# Redesigning a nanobody against a PqqD family protein

The target is a PqqD family protein from Bacteriovoracales: MANEGSHLGGNMLTKVGKLKTAEENGPIILENAEGKNYEVNSVIAFVWGKLDGATTDDKISEELSTIAQIENKEAQNVVTEAIKALQDVELVEAQA

The starting nanobody, numbered sequentially along its chain: QVQLQESGGGLVQAGGSLRLTCALSERTSSILLMGWFRQPPGKEREFVASLGLLIEIKHYTDSVKGRFTISRDNAENTLYLQMNSLKTEDTAVYYCAASKGPPSDSEEDYDYWGQGTQVTVSS

Nothing here was measured: every structure and every effect on binding is a model's prediction.

## I55W

The nanobody's I55, in CDR2, rests against the target's I44, E81, A82 and A85. Does tryptophan give better predicted affinity?

Result: Yes, better predicted affinity. W55 keeps those contacts, reaches V43 and V78, and hydrogen-bonds to E81's backbone. Broader coverage of the helical surface probably outweighs two neighbouring contacts lost. This mutant becomes the parent, the best design so far.

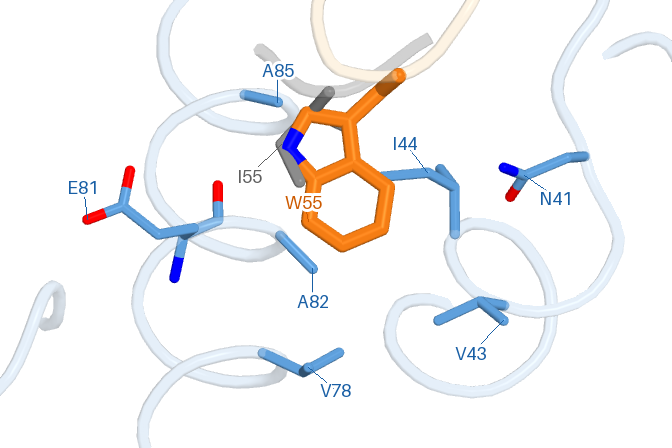
I55W near target I44, E81 and A85, with the old side chain gray, the new one orange and target residues blue. Dashes in these pictures mark polar contacts in a single prediction; the discussion ignores those that don't recur across predictions.

## P103D

In CDR3, P103 touches the target's V89. Is the aspartate mutant a better, worse or equivalent binder?

Result: A far worse binder, by prediction, with no reliable pose. Losing proline's rigidity may matter in this parent, but that is conjecture.

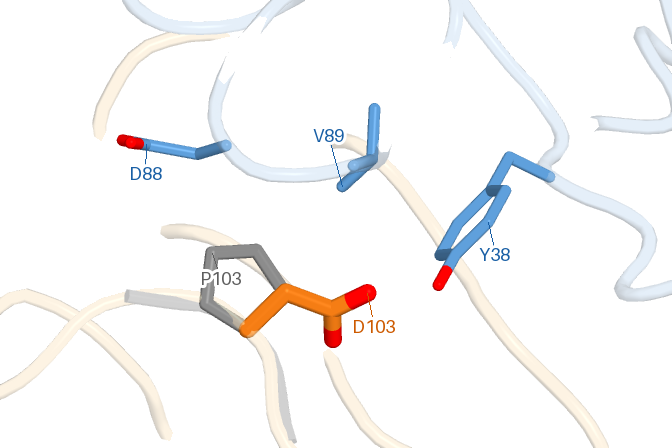
P103D laid onto the parent's pose, near target Y38, D88 and V89.

## E56P

CDR2's E56 only grazes the target's E39. Is the proline mutant worse at binding than the parent?

Result: Yes, predicted to be far worse, and it cannot be placed confidently. Proline restricts the backbone and might distort CDR2.

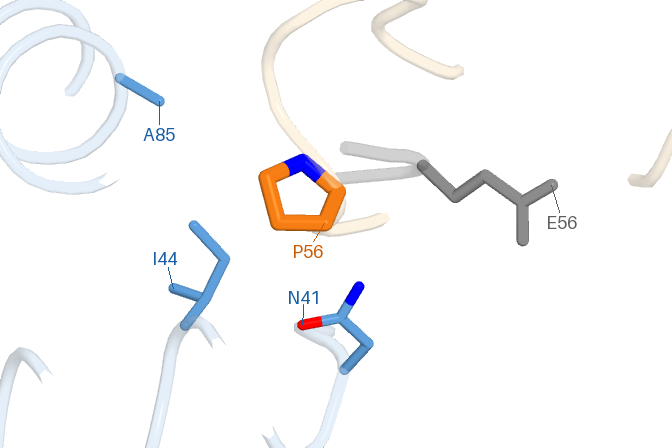
E56P laid onto the parent's pose, near target N41, I44 and A85.

## G52K

G52, also in CDR2, makes no lasting target contact. Does lysine improve affinity?

Result: No, predicted affinity is much poorer. No dependable pose emerges to show why.

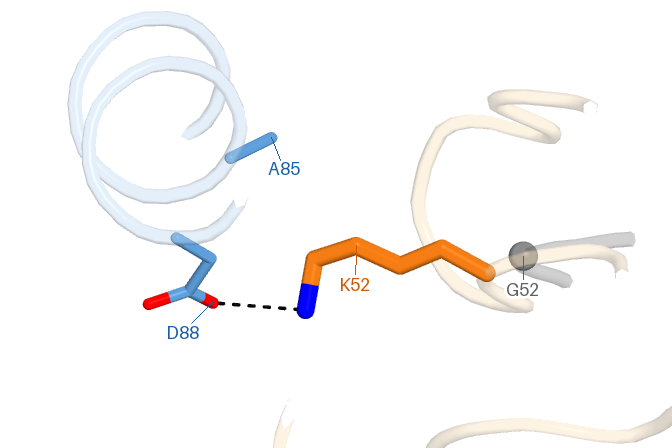
G52K beside target A85 and D88.

## G52K and W55G

The same lysine now accompanies removal of W55, which covers the target's helices around I44 and A82. Better, worse or equivalent?

Result: Far worse in the model, again without a trustworthy pose. Removing the bulky ring does not rescue lysine here.

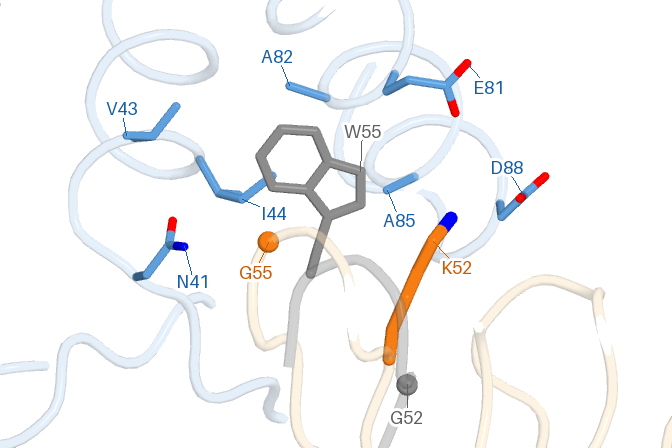
W55G and G52K near target I44, E81, A85 and D88.

## L32K, H59Y and E107A

CDR2's H59 lies against the target's K36 and Y38 and hydrogen-bonds to N37's backbone. L32 (CDR1) and E107 (CDR3) lack steady target contacts. Is this mutant worse than the parent?

Result: No, it is predicted to be far better, and becomes the parent. Y59 gives up the hydrogen bond but lies along all three strand residues, and the nanobody's L54 regains E81. K32 and A107 stay unengaged. The larger ring plausibly helps, though its contribution is not isolated.

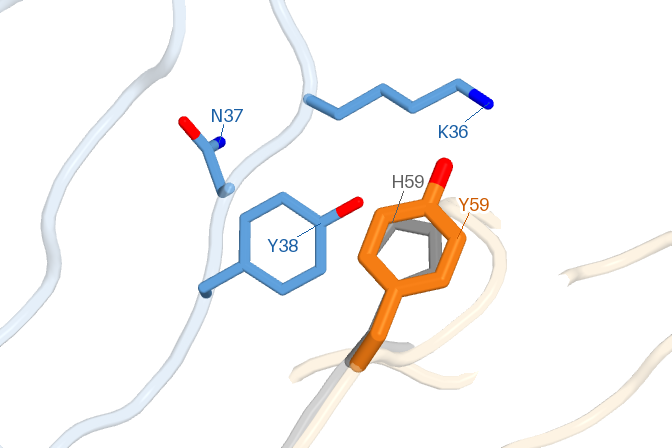
H59Y beside target K36, N37 and Y38.

## G52K and S106R

Neither G52 nor CDR3's S106 holds a contact with the target. Do two added positive charges improve affinity?

Result: No, computed affinity is much poorer. K52 touches the target's A85 and forms a salt bridge with D88, while R106 finds no partner. These favourable-looking contacts leave the loss unexplained.

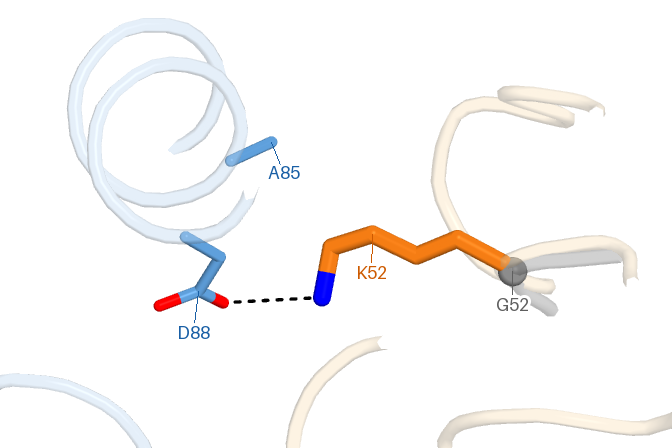
G52K beside target A85 and D88.

## M34L, W55G, P103D and S106R

W55 covers the target's helices and P103 touches its V89, while M34 (CDR1) and S106 have no steady target contact. How does this mutant compare: better, worse or equivalent?

Result: A better predicted binder, and all four replacements carry forward. D103 forms a salt bridge with the target's K36, hydrogen-bonds to Y38 and still meets V89. G55 barely reaches the target, and L34 and R106 remain unengaged.

Elsewhere, the nanobody's L54 gains K84 and I57 gains I44 and V89, while the K58–E39 salt bridge and P102–D88 contact disappear. Since P103D alone fared badly earlier, its effect seems to depend on its surroundings.

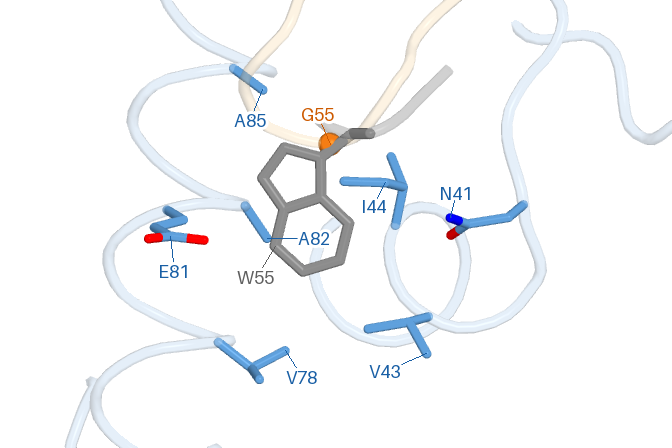
W55G near target I44, E81, A82 and A85.

## I57K, K58H and Y59W

In CDR2, I57 nestles among the target's Y38, V40, I44, A85 and V89. K58 pairs backbones with E39, and Y59 lines K36 to Y38. Is this mutant worse at binding?

Result: Yes, predicted to be far worse, with no convincing pose. Putting charge into I57's largely hydrophobic site is one possible cause.

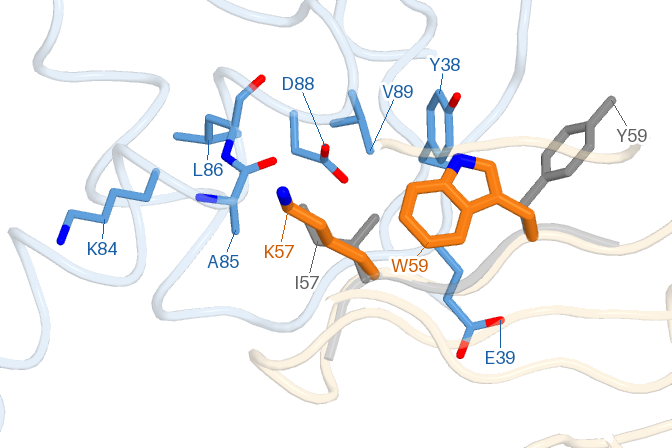
I57K and Y59W laid onto the parent's pose, near target Y38, A85 and V89.

## T28N, G55V and D103S

CDR1's T28 has no steady target contact, G55 skims the target's N41, I44 and A85, and D103 engages K36, Y38 and V89. Does this combination improve affinity?

Result: No, modelled affinity is much poorer. V55 meets I44, E81 and A82, P102 regains D88, and N28 stays unengaged. S103 only brushes Y38 and V89, so weaker contact there may contribute.

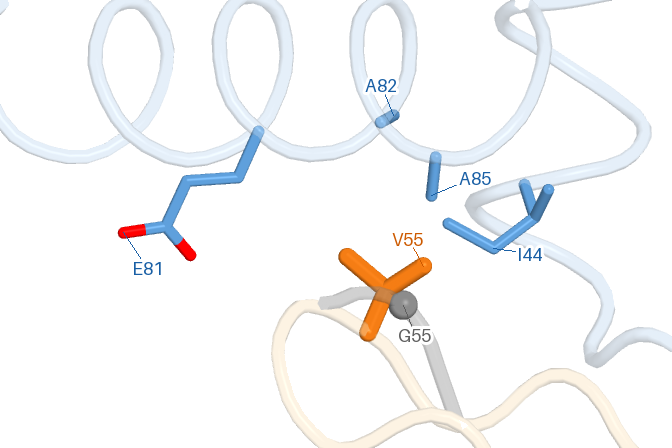
G55V near target I44, E81 and A82.

## D103N

Asparagine removes the charge that D103 pairs with the target's K36, while keeping its size. Better, worse or equivalent?

Result: About equivalent by prediction, so the parent stays. Residue 103 loses K36 and Y38 but keeps V89 and makes a backbone hydrogen bond with D88, while I57 loses I44. The salt bridge appears replaceable.

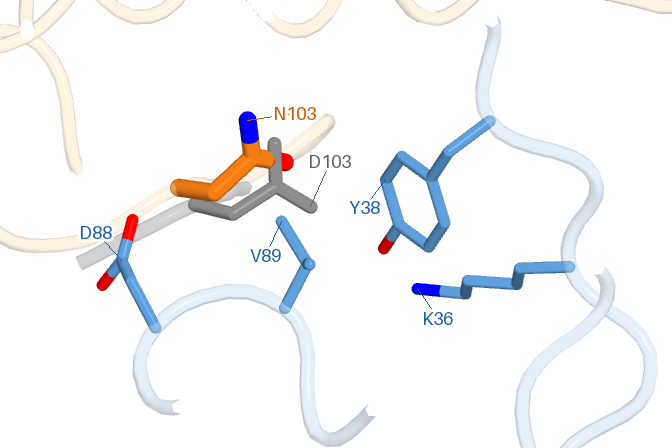
D103N near target K36, Y38, D88 and V89.

## K58N and D105E

K58 both rests on the target's E39 and pairs with its backbone, while CDR3's D105 just reaches K36. Is this mutant worse than the parent?

Result: Yes, far worse in the prediction, although E105 gains a salt bridge with K36 and G55 a backbone hydrogen bond to N41. N58 keeps the backbone pairing but no longer rests on E39. Lysine's length and charge may matter beside that glutamate.

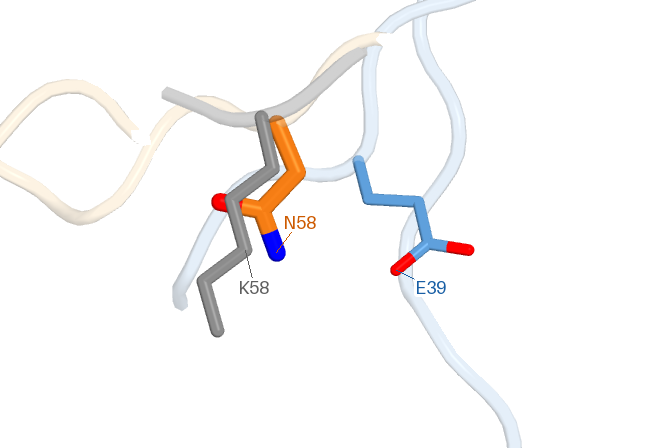
K58N beside target E39.

## K58F and Y59L

Both original residues lie along the target's strand, K58 at E39 and Y59 at K36 to Y38. Do hydrophobic replacements give better affinity?

Result: No, predicted affinity is much poorer and the pose is uncertain. This largely polar strand may suit lysine and tyrosine better.

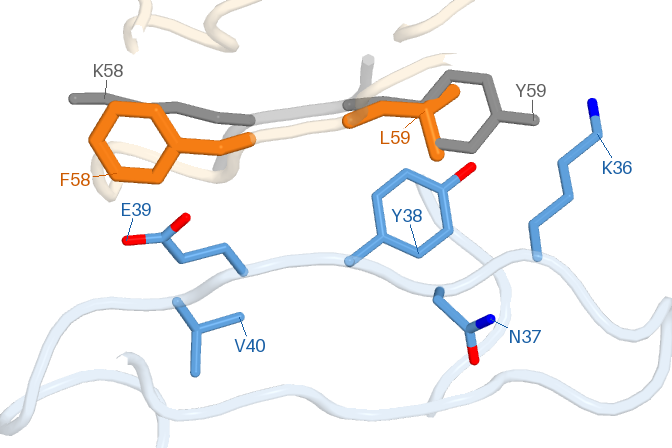
K58F and Y59L beside target residues K36 to V40.

## G52K and G101L

Neither G52 nor CDR3's G101 keeps a target contact. Is a mutant with side chains at both better, worse or equivalent?

Result: A better predicted binder, and the new parent. K52 lies against the target's A85 and D88, forming a salt bridge with the latter. P102 regains D88, I57 loses I44 and V89, and L101 makes no steady contact.

That same salt bridge appeared in a much poorer mutant. Perhaps L101 or the inherited replacements shape the loops to accommodate lysine.

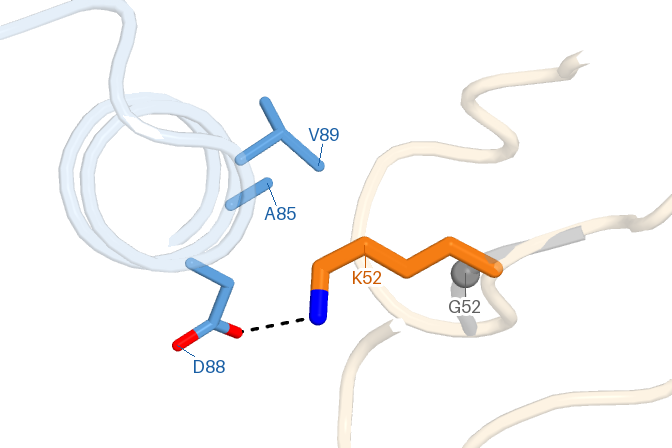
G52K near target A85, D88 and V89.

## K52M, G55D, Y59M and P102E

K52 and P102 both meet the target's D88, G55 skims the surface near I44, and Y59 lines the strand. Is this mutant worse at binding?

Result: Yes, computed to be far worse. M52 touches A85 and V89 but loses the salt bridge, M59 retains only Y38, and L54 loses K84 and A85. E102 pairs with K84 yet sits near D88, while D55 approaches E81. Repulsion between acids and lost packing probably both contribute.

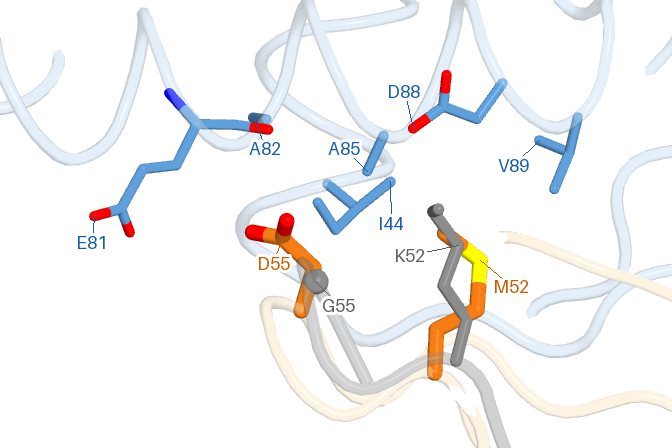
K52M and G55D near target E81, A85, D88 and V89.

## G55I, Y59Q and D105Y

G55 and D105 touch the target only lightly, whereas Y59 covers its K36, N37 and Y38. Does this combination improve affinity?

Result: No, predicted affinity is much poorer, with no reliable pose. Losing the ring at 59 is a suspect, but the three effects cannot be separated.

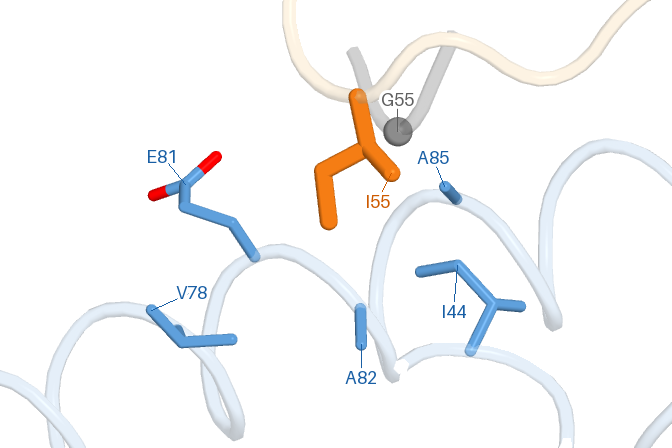
G55I near target I44, E81, A82 and A85.

## L54Y

CDR2's L54 sits against E81, K84 and A85 on a target helix. Is tyrosine better, worse or equivalent?

Result: A worse predicted binder, so leucine stays. Y54 loses K84 and only grazes E81 and A85, although I57 regains I44. The longer, flat ring probably fits this spot less well.

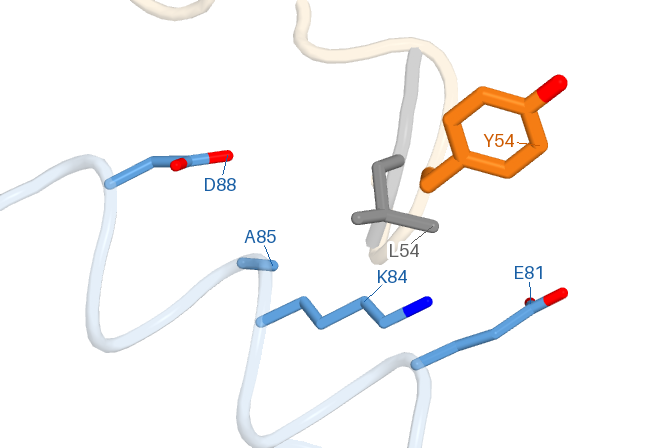
L54Y near target E81, K84, A85 and D88.

## The best design and what this target wants

The best design is the G52K and G101L mutant, which also inherits L32K, M34L, W55G, H59Y, P103D, S106R and E107A. It is predicted to bind far better than the start, with a confidently modelled interface.

Its sequence: QVQLQESGGGLVQAGGSLRLTCALSERTSSIKLLGWFRQPPGKEREFVASLKLLGEIKYYTDSVKGRFTISRDNAENTLYLQMNSLKTEDTAVYYCAASKLPDSDRAEDYDYWGQGTQVTVSS

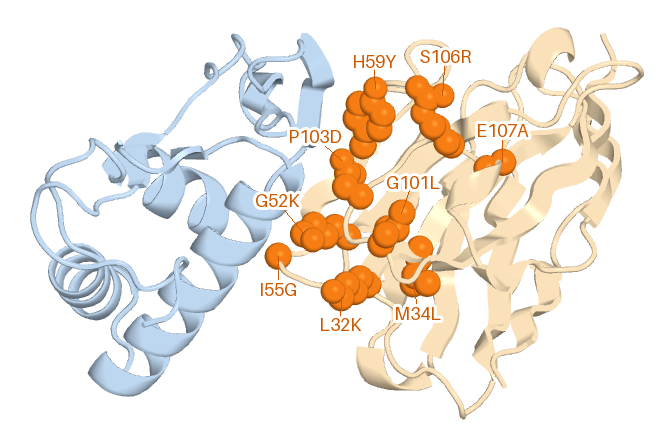
The final complex, with the target pale blue, the nanobody pale orange and side chains that differ from the start as orange spheres.

Along the target's K36–E39 strand, the predictions favor tyrosine at nanobody position 59 and lysine at 58, whose backbone pairs with E39. Next to them, hydrophobic I57 spans the target's Y38, V40 and A85.

On the helical side, they favor leucine at 54 against the target's E81, K84 and A85, and proline at 102 against D88. Lysine at 52 pairs with D88, but is favored only in the final context. Position 103 accepts aspartate or asparagine once the other replacements are present. Position 55 also depends on context: tryptophan helps early, yet the best design has glycine.

The predictions argue against proline at 56 and tyrosine at 54. Less certainly, since these came in combinations, they disfavor charge at 57, replacing K58 or Y59, and acids near the target's E81 and D88. An added salt bridge does not by itself ensure better predicted binding.